Client: The target is competence protein TfoX from Paenibacillaceae, possibly a single domain of it: MLMKKTMGLKNIGAKTEPWLREVGVNGYNDLNRIGSVETYRRLKSMYPDKINLLALYALEAALWNIHWLELAPDVKEQLKHEAQAALANTHNSPD

The starting nanobody, numbered sequentially, is: QVQLVESGGGLVQAGGSLRLSCAASGRIFDDYVMGWFRQAQGKEREFVATIKWSGGRTYYTNSVKGRFTISRDDATNTVYLQMNSLKPEDTAIYYCAAARVGKGGMLRDDSDVDYWGQGTQVTVSS

Co-folded model of the target and the binder:
Amino acid sequence: MLMKKTMGLKNIGAKTEPWLREVGVNGYNDLNRIGSVETYRRLKSMYPDKINLLALYALEAALWNIHWLELAPDVKEQLKHEAQAALANTHNSPD
Amino acid sequence: QVQLVESGGGLVQAGGSLRLSCAASGRIFDDYVMGWFRQAQGKEREFVATIKWSGGRTYYTNSVKGRFTISRDDATNTVYLQMNSLKPEDTAIYYCAAARVGKGGMLRDDSDVDYWGQGTQVTVSS
């Protein structure tokens, strides 16, 4: 029996953690390696009706260990534009 | 305990380029963030650029986007700021900064900083 641990990611709750595991994110190190935008793209692809931009902001904020509301407006706009590009195209370059 | 030493400052004509270096001594962990601030005479120190050590995510203040590039070298624990298309308003003392990610913020305010370098002067003449 595998003992389930929380990922310990700020802004990320029990509802989202199973979805993150499905896309290859099991904790901070995976999220940091894959990046917030690519993680969001994977989640949005699997659960388009459940995943919105708040998930993207929560993932990036988790990498900085801050609340997602603390992301500056220019940071959110940059993330939004990167995510729009990622959803429109397929690319293999990690951030 | 981390110590930061900047180099590469100097006098340059408008339109020119400089590359700043910041060598870190001591341990740099994957959860460190490093960056650059600057302080022009008579002004408050302001954020310029930040880079997460692990993952390499970068952010820039608006006035330098497209002109400045922050980068890092794991082998030498060094962060660089490549400054192109320099303008007189870029004249300032440039400070290297570092913090652990868990200390709050994205290294965009002075209060986010755990370790400061001594500063290196950049002067851009018109």

Consultant: All structures and effects here are computed, and none is measured in an experiment.

Client: What happens with arginine in place of the nanobody's Val33 and serine in place of Lys52?

Consultant: Computed binding goes down. Arg33 in CDR1 adds hydrogen bonds to the target backbone at Leu63 and Trp64. But in CDR2, Ser52 loses the lysine's bonds to target Tyr28 and Leu63, probably through lack of reach. The starting design remains the reference.

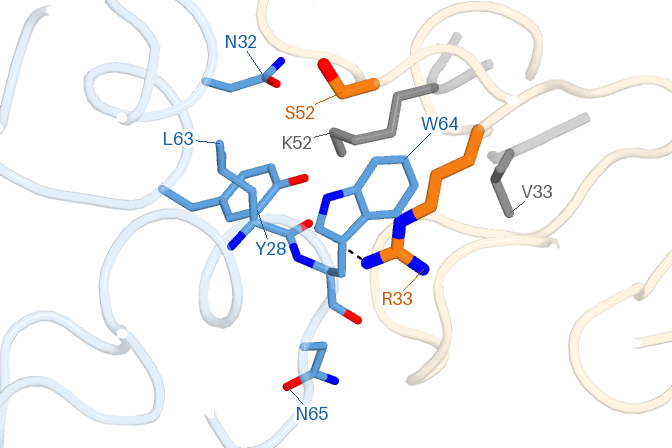
Positions 33 and 52 near target Tyr28, Leu63 and Trp64, with old side chains gray, new ones orange and target residues blue. Only one of the repeated predictions is pictured each time, with dashes for its possible hydrogen bonds; the text counts only contacts that most of the models share.

Client: What about isoleucine in place of Val101 and glycine in place of Leu107, in CDR3?

Consultant: The modelled interaction gets stronger, making this the reference. Ile101 lies against target Trp64, as valine does, and its extra carbon may cover the ring better. Position 107 has no lasting target contact either way, so the credit is uncertain.

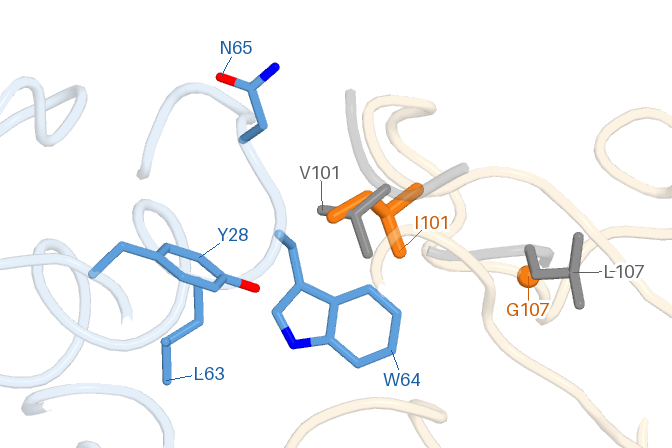
Ile101 and Gly107, with target Leu63 and Trp64.

Client: Phenylalanine in place of Lys52, with lysine in place of Arg108?

Consultant: That is expected to hurt badly, and no reliable binding arrangement emerges. The reference's Lys52 hydrogen-bonds to target Tyr28, Asn32 and the Leu63 backbone, which a phenyl ring cannot do. Lys108 keeps the charge, but may not reproduce arginine's salt bridge to target Asp74.

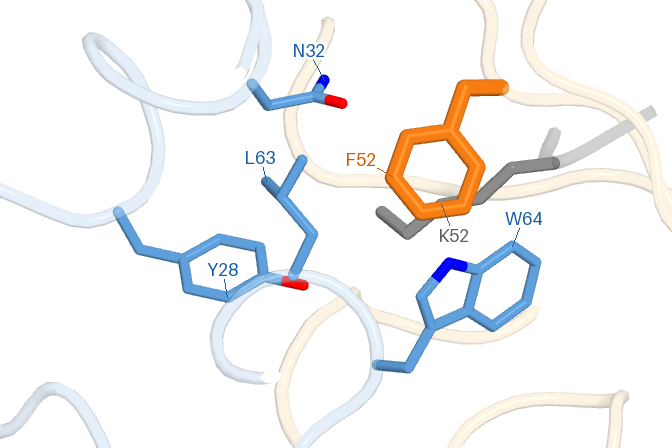
Phenylalanine replacing Lys52, with target Tyr28 and Asn32.

Client: Lysine in place of Arg57 and isoleucine in place of Tyr59?

Consultant: Computed binding drops sharply, leaving the complex uncertain. In the reference's CDR2, Arg57 forms salt bridges with target Glu60 and Glu82, while Tyr59 hydrogen-bonds to Glu60 and rests against Trp64, Val75 and Gln78. Lysine may span the acids less well, and isoleucine lacks both ring and hydroxyl.

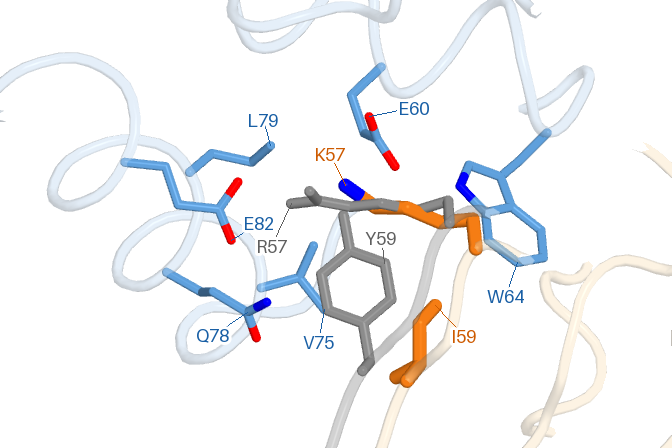
Lys57 and Ile59, with target Glu60, Trp64 and Glu82.

Client: How does serine in place of Lys52 fare with proline in place of Met106?

Consultant: The modelled interaction gets far weaker, with no trustworthy placement. Besides removing the lysine, this takes away the methionine nestled among target Trp64, Ile66, Leu71 and Val75. Proline is probably too short and rigid for that hydrophobic patch.

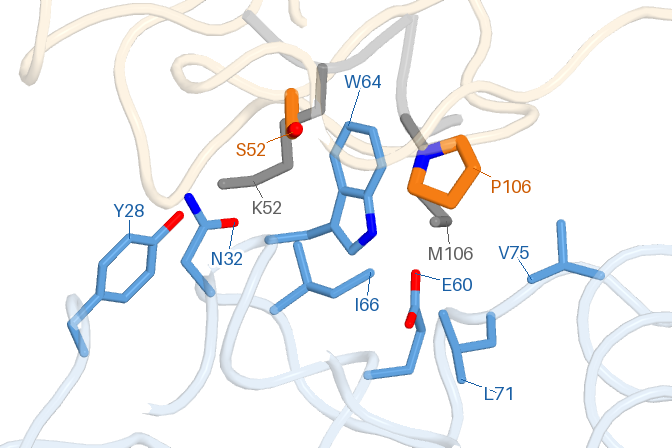
Ser52 and Pro106, with target Tyr28, Trp64 and Leu71.

Client: Take lysine in place of Val33, leucine in place of Gly55 and alanine in place of Gly104.

Consultant: Computed binding falls steeply, and the binding position is unclear. A charge replaces the valine beside target Trp64. Gly55 only grazes target Asn32, and Gly104 skims Ile66 and Glu70, so added side chains might crowd the surface or strain the loops.

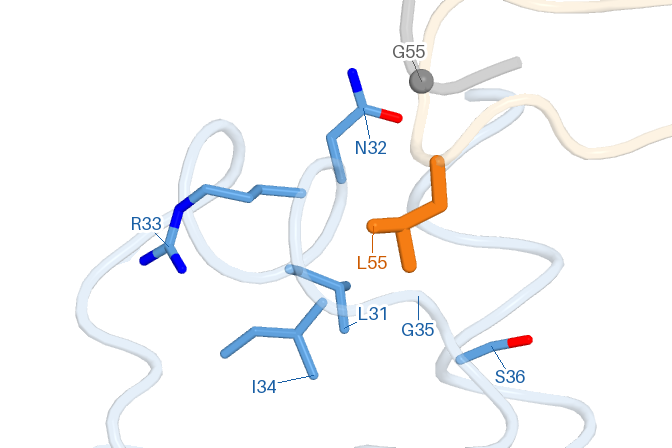
Leu55 near target Asn32 and Arg33, overlaid on the earlier complex.

Client: Isoleucine in place of Thr58 and glutamate in place of Ile101?

Consultant: These are expected to hurt greatly, with no dependable complex predicted. Thr58 merely brushes target Gln78, so the likelier cause is putting an acid where isoleucine covers target Trp64.

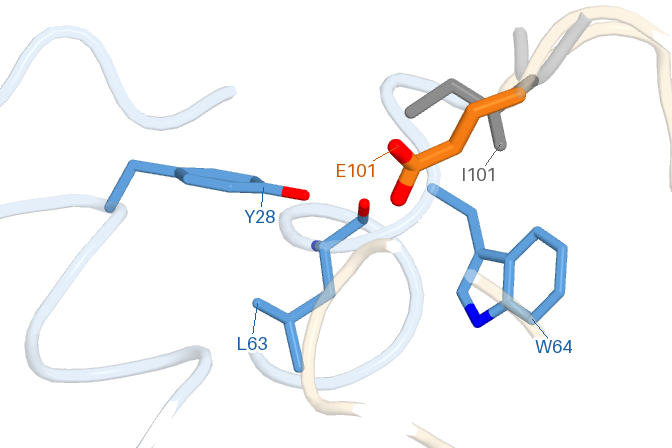
Glu101 near target Trp64, overlaid on the earlier complex.

Client: Serine in place of Gly102 and glutamate in place of Asp110?

Consultant: Computed binding goes up, and this becomes the reference. The backbone at 102 switches its hydrogen bond from target Trp64 to Asn65. Gly105 now bonds backbone to backbone with Trp64, and Arg57 gains contact with that residue. Position 110 makes no consistent contact, so a reseated CDR3 is a plausible explanation.

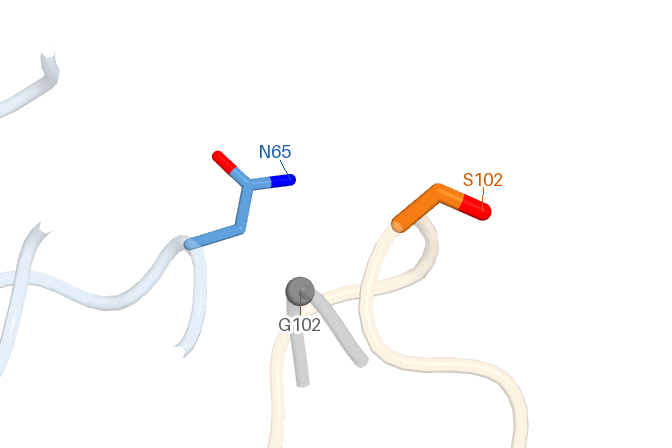
Ser102 and target Asn65, with the earlier binder superimposed.

Client: Now methionine in place of Ser102, serine in place of Gly104 and asparagine in place of Gly105?

Consultant: The modelled interaction weakens greatly. Met102 leans on target Asn65 without the hydrogen bond, Ser104 loses its light contacts, and Asn105 gives up the bond to target Trp64. Met106 also leaves target Ile66, suggesting the loop has shifted.

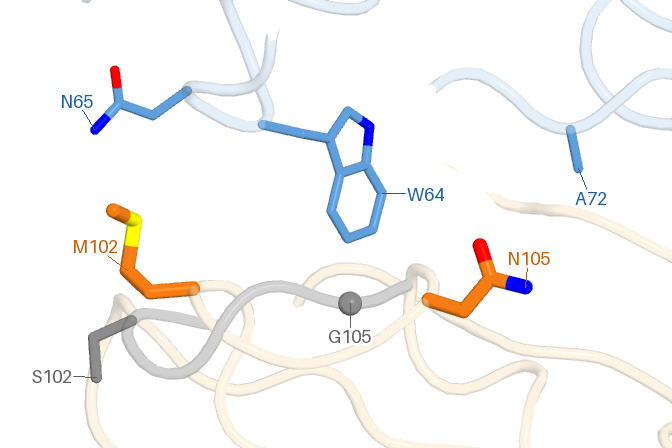
Met102 and Asn105 with target Trp64, Asn65 and Ala72, the earlier binder superimposed.

Client: Alanine in place of Val33, serine in place of Ala99 and arginine in place of Lys103?

Consultant: Together they are expected to help, giving a new reference. Ala33 still touches target Trp64. In CDR3, position 99 still lacks steady contact, and 103 still only grazes target Asn65. The contacts don't explain this gain.

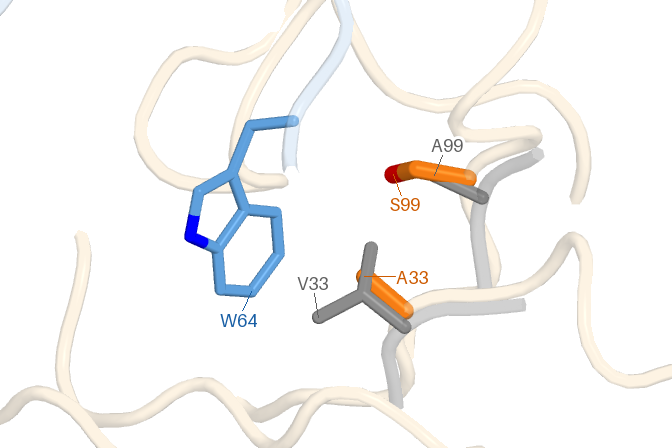
Ala33 and Ser99, with target Trp64.

Client: Tyrosine in place of Gly105 and valine in place of Met106?

Consultant: Computed binding goes down a long way. Tyr105 loses the backbone bond to target Trp64. Val106 keeps target Trp64 and Ile66 but misses Leu71 and Val75, apparently too short to cover the patch.

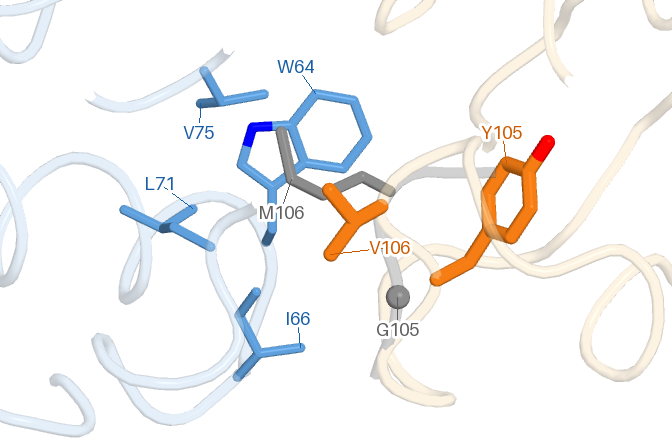
Tyr105 and Val106, with target Trp64, Ile66, Leu71 and Val75.

Client: Glutamine in place of Lys52 and valine in place of Ile101?

Consultant: The modelled interaction is much weaker. Both still touch target Trp64, but Gln52 loses the bonds to Tyr28 and Asn32, and the nanobody's Ser54 loses its own to Asn32. Since the starting design tolerates Val101, glutamine is the stronger suspect.

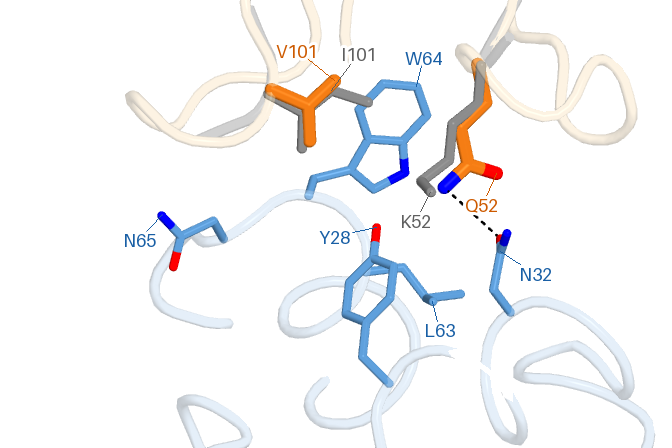
Gln52 and Val101, with target Tyr28, Asn32 and Trp64.

Client: Asparagine in place of Ile101 and alanine in place of Gly105?

Consultant: Expect these to hurt considerably. Polar Asn101 hardly meets target Trp64, and the backbone bonds from 102 and 105 disappear. Even a methyl group at 105 may disturb the loop, though the mutations aren't separated.

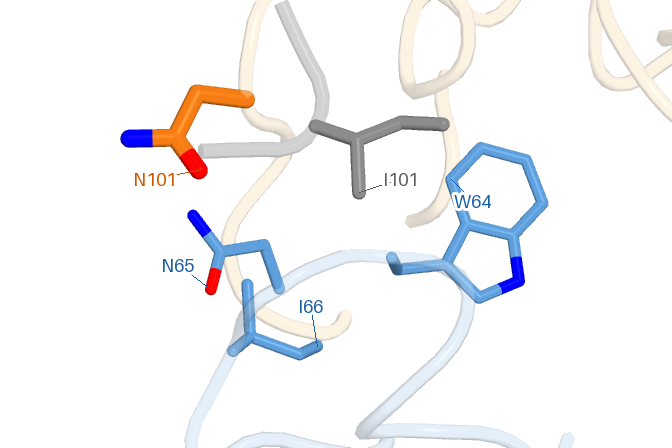
Asn101 with target Trp64, Asn65 and Ile66, the earlier binder superimposed.

Client: Serine in place of Gly104 and methionine in place of Gly105?

Consultant: Computed binding drops heavily. Ser104 skims target Ile66 and Glu70, Met105 loses the bond to Trp64, and Ser102 loses the one to Asn65. The loop may need a backbone shape that glycine adopts most easily.

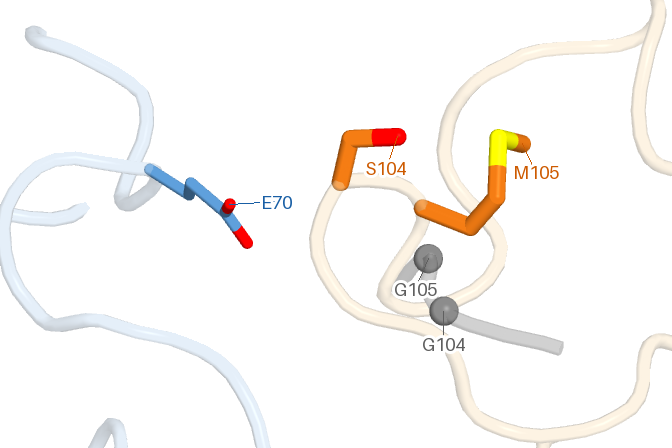
Ser104 and Met105 with target Glu70, the earlier binder superimposed.

Client: Serine in place of Arg57 and leucine in place of Gly104?

Consultant: The modelled interaction gets far weaker, without a convincing arrangement. Serine cannot supply arginine's salt bridges to target Glu60 and Glu82, and leucine adds bulk where the loop passes target Trp64, Asn65 and Ile66.

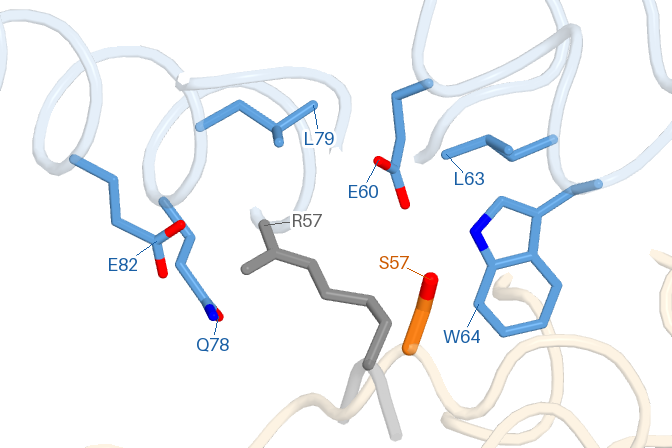
Serine replacing Arg57, with target Glu60 and Glu82.

Client: Asparagine in place of Lys52 and leucine in place of Arg108?

Consultant: A large loss in computed binding follows, and the placement is unreliable. Asparagine probably falls short of target Tyr28 and Asn32. Leucine might preserve arginine's contact with target Val75, but cannot pair with Asp74.

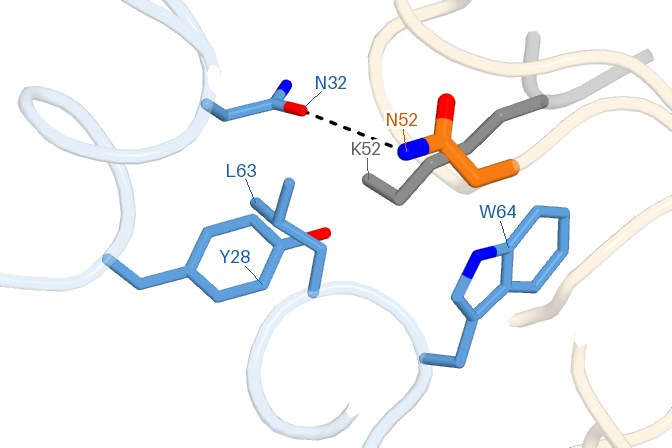
Asparagine replacing Lys52, with target Tyr28 and Asn32.

Client: Glutamine in place of Lys52 and lysine in place of Gly104?

Consultant: This is expected to hurt severely, again with no credible complex. Glutamine lacks the charged tip that bonds to target Tyr28 and Asn32, while a long side chain at 104 may disrupt the loop beside target Asn65.

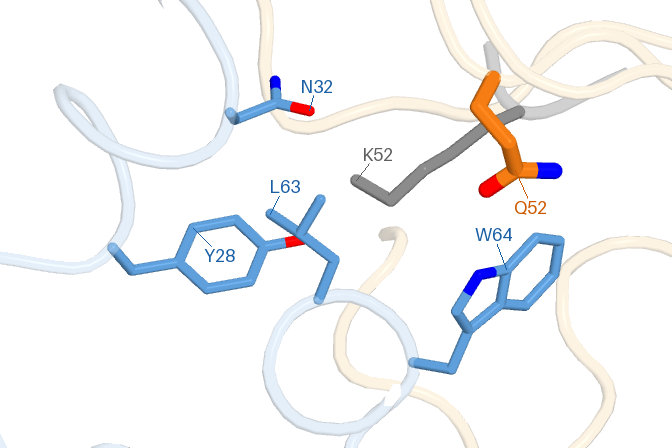
Glutamine replacing Lys52, with target Tyr28, Asn32 and Leu63.

Client: Which design comes out best?

Consultant: The reference carrying Ala33, Ser99, Ile101, Ser102, Arg103, Gly107 and Glu110. Its computed binding is far stronger than the start's, and its interface is confidently predicted.

Its sequence is: QVQLVESGGGLVQAGGSLRLSCAASGRIFDDYAMGWFRQAQGKEREFVATIKWSGGRTYYTNSVKGRFTISRDDATNTVYLQMNSLKPEDTAIYYCAASRISRGGMGRDESDVDYWGQGTQVTVSS

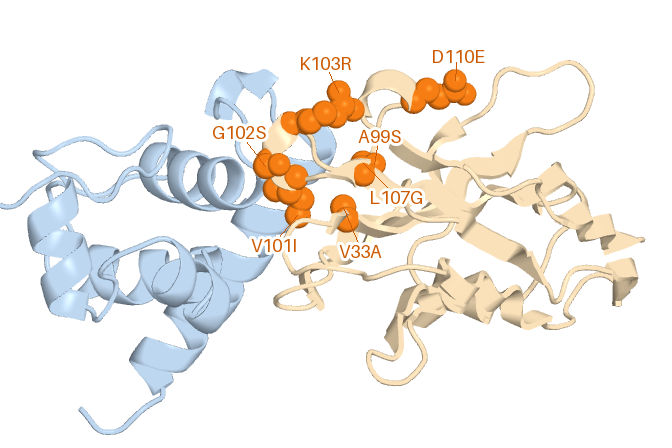
The whole final complex, with the target pale blue, the nanobody pale orange and changed side chains as orange spheres.

Client: What does this target want from a binder?

Consultant: The predictions favor surrounding target Trp64 with a small nonpolar residue at 33, isoleucine at 101, tyrosine at 59 and methionine at 106, whose length also reaches target Ile66, Leu71 and Val75.

Around that core, they favor Lys52 bonding to target Tyr28 and Asn32, with Ser54 also engaging Asn32. Arg57 pairs with target Glu60 and Glu82, and Arg108 with Asp74. Ser102 and Gly105 hold the CDR3 backbone against target Asn65 and Trp64.

They disfavor replacing Lys52 or those arginines, shortening Met106, adding side chains at 104 or 105, and placing positive charges at 33 or polar groups at 101. Every design combines mutations, so these individual preferences remain inferences.